User: What is the target?

Advisor: It is a cupredoxin domain-containing protein from an unclassified Haladaptatus, and the sequence here may be just one domain of it.

User: Here is the target sequence: MVQTTTRRRLLQSSGLLFVAATAGCTGGGSDDGGGDGAPAASFTLGGETSGWQGQSPDEIAETTNPTLQLTAGETYELTWENLDGMEHELIIEDGNGSELEATESNDEKGATESITFEATSEMASYYCEYHPEQMRGSVEVSEE

And here is the starting minibinder: NLELFFFIMRIIRKAWKVMSKRQKKEMIDMLERMIKRMAERVERASGEERAMLERMLRHMQRQRKNFLKKYEALQ

Modelled complex:
Amino acid sequence: MVQTTTRRRLLQSSGLLFVAATAGCTGGGSDDGGGDGAPAASFTLGGETSGWQGQSPDEIAETTNPTLQLTAGETYELTWENLDGMEHELIIEDGNGSELEATESNDEKGATESITFEATSEMASYYCEYHPEQMRGSVEVSEE
Amino acid sequence: NLELFFFIMRIIRKAWKVMSKRQKKEMIDMLERMIKRMAERVERASGEERAMLERMLRHMQRQRKNFLKKYEALQ
């Protein structure tokens, strides 16, 4: 039972009962990316001028400008997808407005940008360089 | 003006995608000179003007870092 993790493409059959996620990318010569340095969590957002739209995990899904709840010293990955084709760039700042982390910019609908970072207690908010009022959320960092 | 500044930076970022390796190096060198000139303007400025120029300076420094990383990945 514990010995066999998920296997087999036979799981990609049809029918309502497997509406459970047959992960579309099985095996196949792609490294699954786990392992060394894996983040404590990965967040995904959508970027549009009305706000950062939470996508995953479920705690932030469908939330505009969600608060990111982090634990100091843990490593996180943050990815955003451009939803509207406007220029966006995600910056994490401290309580004084000083930059701590930043993604690259893009202005292409569907493009993504990511950073991986260690959470620090100074982190206070994240925002778009070009829309800093409309596209701004809080970062809350707890001690372990 | 901040809007014009961001527009120019967007043009530079798009142009980067179509530059040769030599042109990319020249762009980084130009950006370094722009950063130096902006830093000098910041030194002479105060108040709200200084805050705006500091935002421009930080943006240029971030773009330089990103371009340099991409440039160094070219073989």

Where does it sit?

Advisor: On an acidic, mostly loop-built patch that includes the target's Glu87, Glu89, Glu99, Glu104, Asp107, Glu108, Glu129 and Tyr130, with Ile91 and Ala102 on strands. The binder faces it with helices 1 and 3. Residues numbered 75 or below here are the binder's, and higher ones are the target's. All structures and binding effects are computed, and only experiments could confirm them. Each step is compared with the template, the best design so far.

User: Should I expect glutamine 61 to lysine plus glutamine 63 to methionine to boost binding?

Advisor: No, expect about the same binding. On helix 3, position 61 has no lasting contact either way. Met63 gives up Gln63's hydrogen bond to Glu89, while Arg13 gains one to Tyr130, which may compensate. The starting design remains the template.

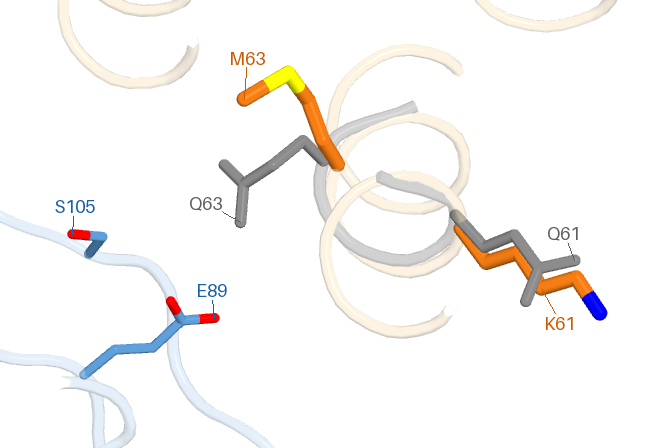
Glutamine 61 to lysine and glutamine 63 to methionine near Glu89 and Ser105, with old side chains gray, new ones orange and target residues blue. Throughout, dashed lines are the polar contacts of just the one model drawn; the description keeps to bonds found in a majority of the models.

User: Is binding preserved with arginine 13 to lysine and arginine 62 to lysine?

Advisor: No, it is predicted to fall sharply, with no reliable placement on the target. In the template, Arg13 on helix 1 pairs with Glu87 and rests against Ser105. Arg62 on helix 3 forms salt bridges with Glu89, Glu99 and Glu129 and lies against Ile91 and Ala102. Lysine keeps the charge but lacks arginine's broad guanidinium group, which may matter at either position.

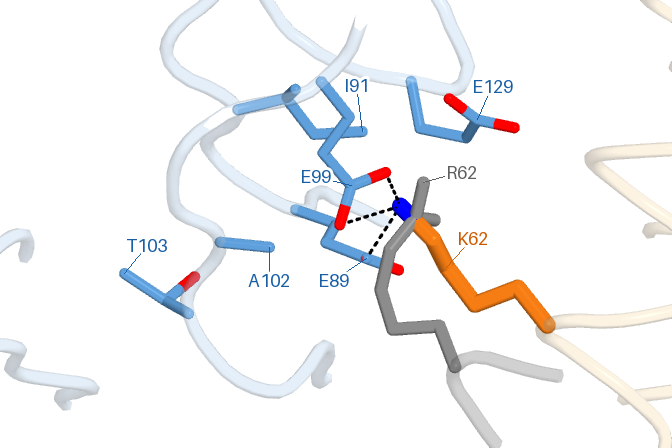
Arginine 62 to lysine among Glu89, Ile91, Glu99, Ala102 and Glu129.

User: What happens if I introduce lysine 14 to leucine and arginine 62 to tyrosine?

Advisor: Predicted binding drops steeply, and no dependable pose emerges. Neither new residue is charged, so neither could keep the old salt bridges, from Lys14 on helix 1 to Asp107 and from Arg62 to its glutamates. Their effects can't be separated here.

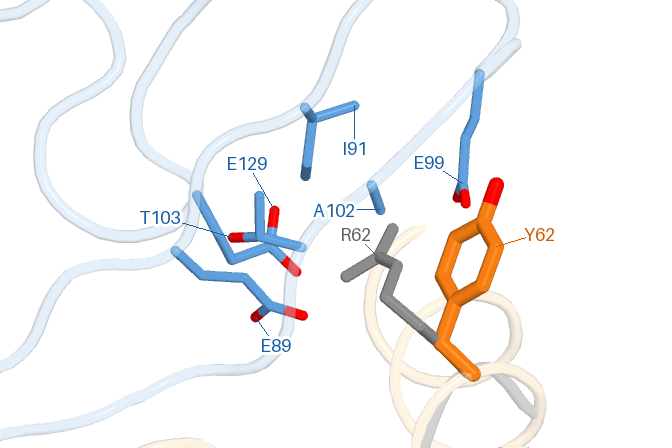
Arginine 62 to tyrosine, overlaid on the template's pose near Glu89, Glu99 and Glu129.

User: Would arginine 10 to leucine boost binding?

Advisor: No, expect a large decline, with the binder's position left uncertain. Arg10 on helix 1 only leans against Glu87 in the template, yet this swap alone is enough. A positive, polar side chain probably suits these acidic surroundings much better than a greasy one.

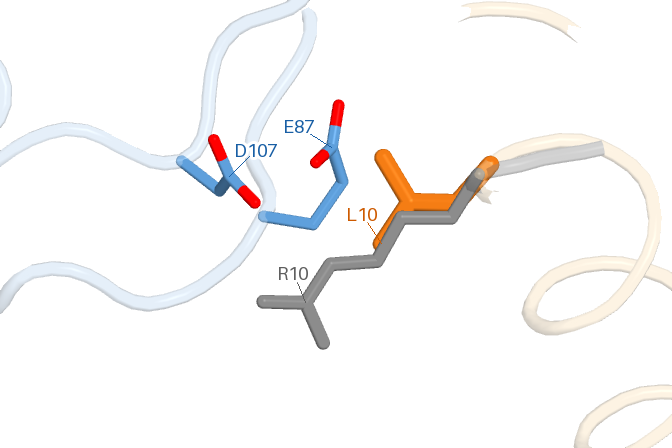
Arginine 10 to leucine beside Glu87 and Asp107.

User: Does binding survive lysine 17 to phenylalanine with glutamine 63 to valine?

Advisor: No, it is predicted to be greatly reduced, without a convincing pose. These hydrophobic residues can replace neither the salt bridge from Lys17 on helix 1 to Glu108 nor Gln63's hydrogen bond to Glu89. Losing that hydrogen bond is tolerated in the first step, so the cause may be Phe17 or valine's poor fit in helices.

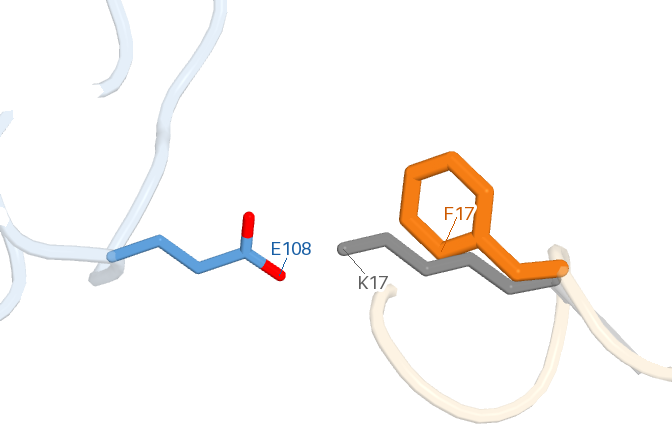
Lysine 17 to phenylalanine, overlaid on the template's pose near Glu108.

User: Suppose I introduce lysine 14 to arginine and arginine 62 to glutamate. What happens?

Advisor: Modelled binding decreases greatly, again with no trustworthy pose. Arg14 could in principle still pair with Asp107, but Glu62 would put a negative charge among the glutamates that Arg62 bridges. Repulsion is the likelier explanation, though neither swap is isolated.

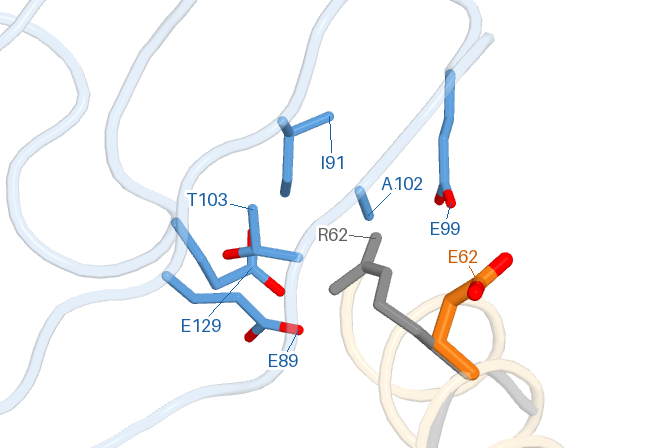
Arginine 62 to glutamate, overlaid on the template's pose near Glu89, Glu99 and Glu129.

User: Should I expect a boost from glutamine 63 to arginine and lysine 65 to arginine?

Advisor: Yes, a boost is predicted. On helix 3, Arg63 turns the hydrogen bond with Glu89 into a salt bridge, and Arg65 reaches Glu99, where Lys65 has no stable partner. Together they seem to outweigh the loss of Arg55's salt bridge to Glu129. This becomes the template.

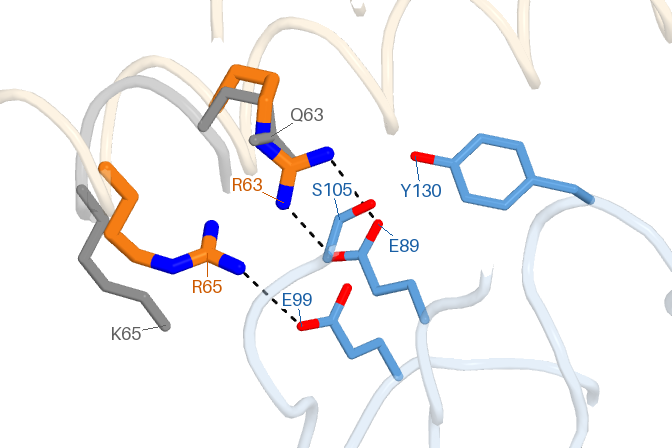
Glutamine 63 to arginine and lysine 65 to arginine near Glu89 and Glu99.

User: Is binding preserved in the arginine 63 to methionine variant?

Advisor: No, the prediction is weaker binding. Met63 loses the salt bridge to Glu89 and finds no replacement. Arg10 gains a salt bridge to Asp107 and Arg13 a hydrogen bond to Tyr130, but apparently these aren't enough. This suggests Arg63 contributes to the previous gain.

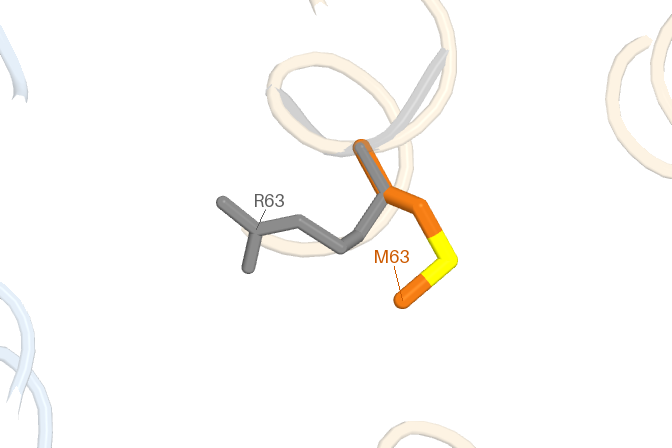
Arginine 63 to methionine, with the template overlaid on the new pose and no target residue close enough to draw.

User: What happens with arginine 63 to methionine plus asparagine 66 to leucine?

Advisor: Predicted binding decreases sharply, and the binder has no clear placement. In the template, Arg63 pairs with Glu89, and Asn66, a turn further along helix 3, rests against Glu104. Met63 alone costs less, so leucine beside that carboxylate seems to add to the damage.

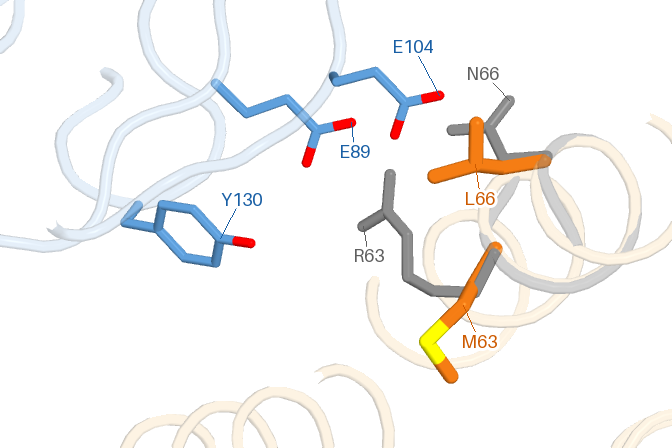
Arginine 63 to methionine and asparagine 66 to leucine, overlaid on the template's pose near Glu89, Glu104 and Tyr130.

User: Would histidine 59 to asparagine with asparagine 66 to arginine boost binding?

Advisor: No, expect a steep decline. His59 on helix 3 hydrogen-bonds to Glu129 and lies against Tyr130, whereas Asn59 only grazes Glu129. Arg66 still touches Glu104 and adds a salt bridge to Glu89, contact with Ala102 and a hydrogen bond to Thr103's backbone. Arg10 also pairs with Asp107. Losing His59's contacts may outweigh these gains, but the contacts don't fully explain so large a drop.

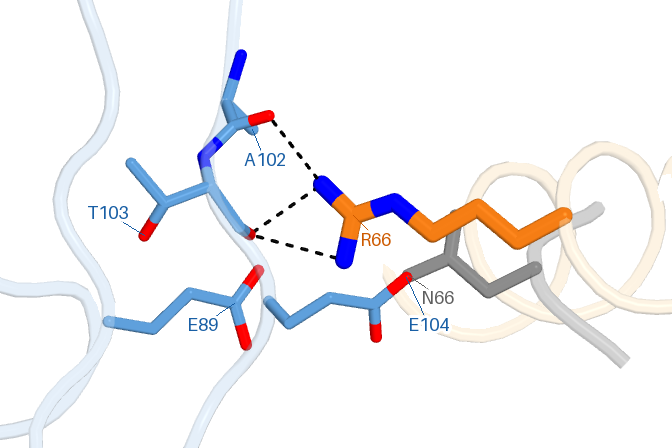
Asparagine 66 to arginine near Glu89, Ala102, Thr103 and Glu104.

User: Is binding preserved with arginine 62 to tyrosine alone?

Advisor: No, it is predicted to be reduced, and the binder docks differently. Tyr62 leaves the glutamate cluster, Ile91 and Ala102, instead touching Pro132 and hydrogen-bonding to the target's Arg136. Arg62 therefore appears to anchor the original pose.

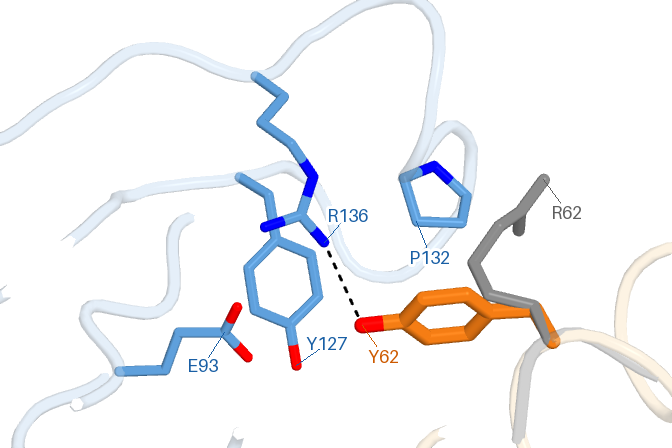
Arginine 62 to tyrosine, with the template overlaid on the new pose near Pro132 and Arg136.

User: If I introduce arginine 55 to leucine, what happens?

Advisor: Computed binding falls a long way, leaving no credible pose. Arg55 on helix 3 donates a hydrogen bond to Glu129's backbone, which leucine's side chain cannot do. That bond, or the positive charge near it, probably helps secure this edge of the interface.

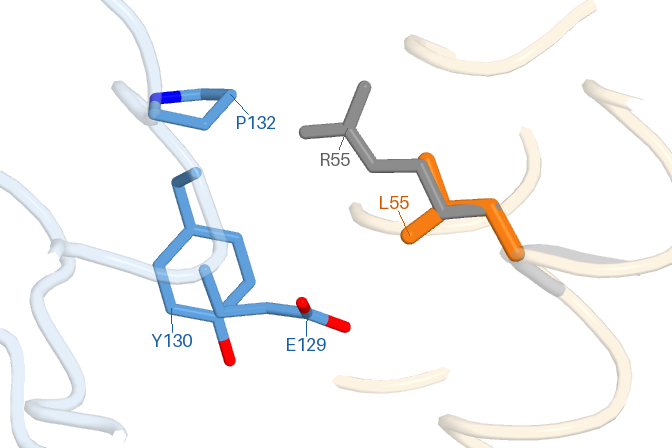
Arginine 55 to leucine, overlaid on the template's pose near Glu129, Tyr130 and Pro132.

User: Should I expect phenylalanine 67 to asparagine to boost binding?

Advisor: Yes, a boost is likely in the model. Neither residue at this helix 3 position holds a contact with the target, but Arg63 switches its salt bridge from Glu89 to Glu104, and Arg62 now presses against Glu89. Removing the bulky ring may let its neighbors settle differently, though the contacts give no direct reason. This is the new template.

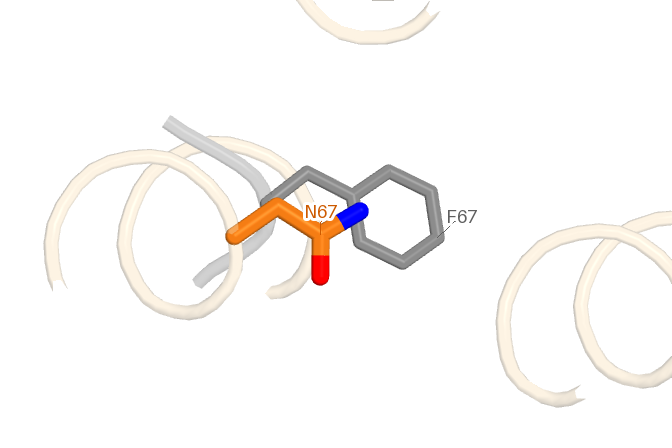
Phenylalanine 67 to asparagine, with no target residue close enough to draw.

User: Is binding preserved with alanine 51 to glutamate?

Advisor: Yes, predicted binding is essentially preserved, though the pose shifts. Position 51 on helix 3 makes no persistent target contact before or after, which may be why a negative charge is tolerated. The template keeps Ala51.

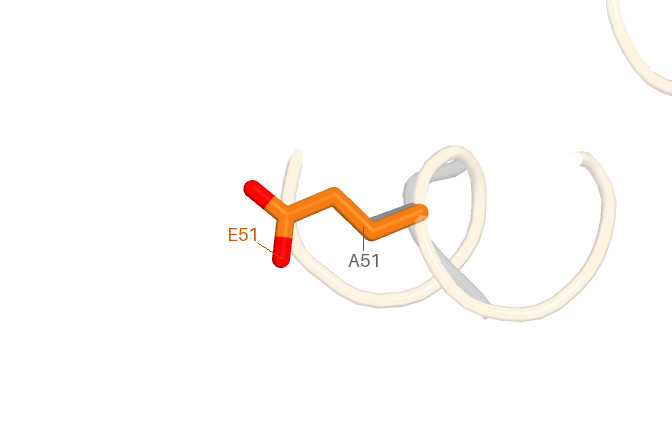
Alanine 51 to glutamate, with no target residue near enough to show.

User: What happens if I take arginine 63 back to glutamine?

Advisor: Predicted binding decreases. The salt bridge to Glu104 disappears, Gln63 finds no regular partner, and Arg13 loses the salt bridge to Asp107 that it has in the template. As with methionine, a neutral residue here seems to serve less well than arginine.

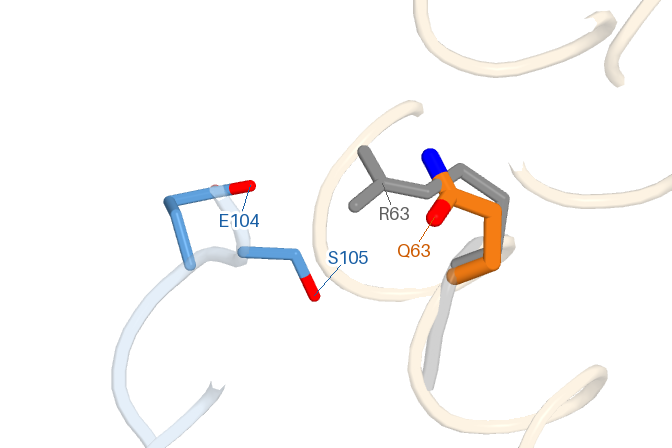
Arginine 63 to glutamine near Glu104 and Ser105.

User: Would asparagine 66 to leucine on its own boost binding?

Advisor: No, expect a decline. Leu66 lies against Glu104 just as Asn66 does, but Arg13 loses Asp107 and Arg62 no longer packs against Glu89. Leucine offers a carboxylate no polar partner and may nudge the binder out of its best fit.

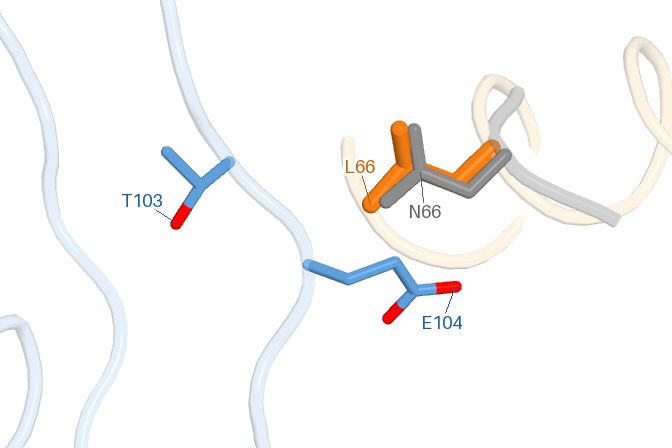
Asparagine 66 to leucine beside Thr103 and Glu104.

User: Does the arginine 13 to tyrosine variant preserve binding?

Advisor: No, a severe loss is predicted, with no well-defined pose. Arg13 bridges Glu87 and Asp107 while resting on Ser105. A neutral aromatic ring cannot form those salt bridges, which probably hold helix 1 in place.

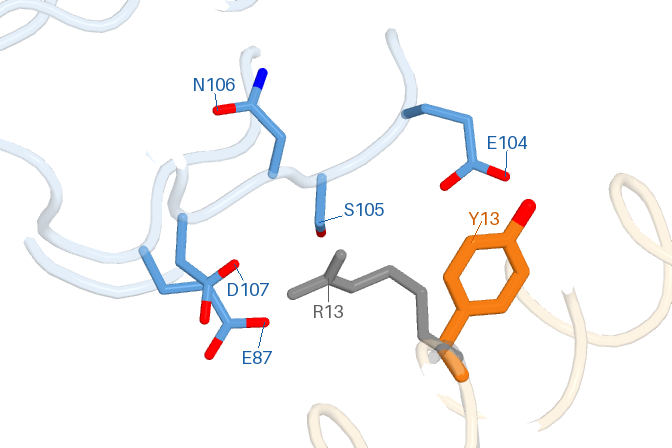
Arginine 13 to tyrosine, overlaid on the template's pose near Glu87, Ser105 and Asp107.

User: And if I introduce histidine 59 to lysine?

Advisor: Predicted binding increases. His59 hydrogen-bonds to Glu129 and nestles against it and Tyr130, whereas Lys59 forms a salt bridge with Glu89 and a hydrogen bond with Tyr130. Arg13 also gains a hydrogen bond to Ser105, and Asn66 one to Glu104. Lysine's reach and dependable charge probably suit Glu89, which Arg63 has vacated. This swap is carried forward.

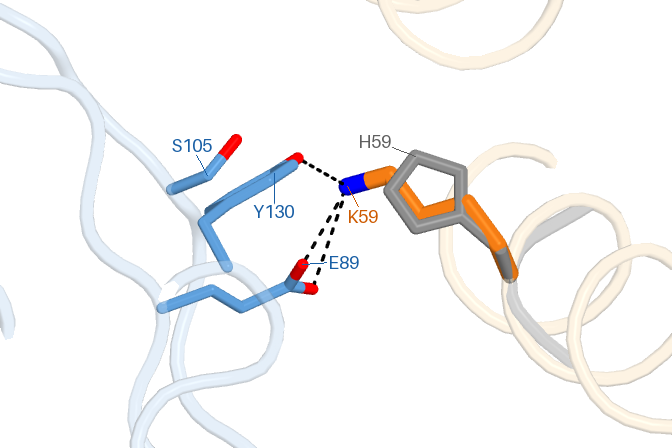
Histidine 59 to lysine, with the template overlaid on the new pose near Glu89, Ser105 and Tyr130.

User: Which design is best overall?

Advisor: The one carrying Lys59, Arg63, Arg65 and Asn67. It is predicted to bind far better than the start, with a confidently modelled interface.

Its sequence is: NLELFFFIMRIIRKAWKVMSKRQKKEMIDMLERMIKRMAERVERASGEERAMLERMLRKMQRRRRNNLKKYEALQ

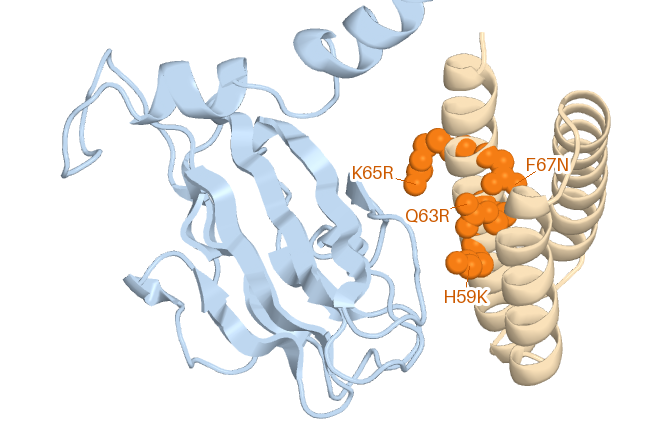
The final complex, with the target pale blue, the binder pale orange and side chains that differ from the start as orange spheres.

User: So what does this target want from a binder?

Advisor: The predictions favor long, positive side chains aimed at its carboxylates. On helix 3, that means Arg62 amid Glu89, Glu99 and Glu129, Arg55 at Glu129, Lys59 at Glu89 and Arg63 at Glu104, with polar Asn66 beside Glu104 and asparagine over phenylalanine at 67. On helix 1, they favor Arg10 at Glu87 and Arg13 between Glu87 and Asp107.

Arg65 at Glu99 and Lys14 at Asp107 fit the pattern but are never changed alone. Lys70 at Glu104 and Phe6 against Glu129 and Tyr130 go untested.

The predictions argue against leucine at 10, 55 or 66, tyrosine at 13 or 62, methionine or glutamine in place of Arg63, and probably negative charge at 62. Extra contacts are no guarantee either, as the variant pairing Asn59 with Arg66 suggests.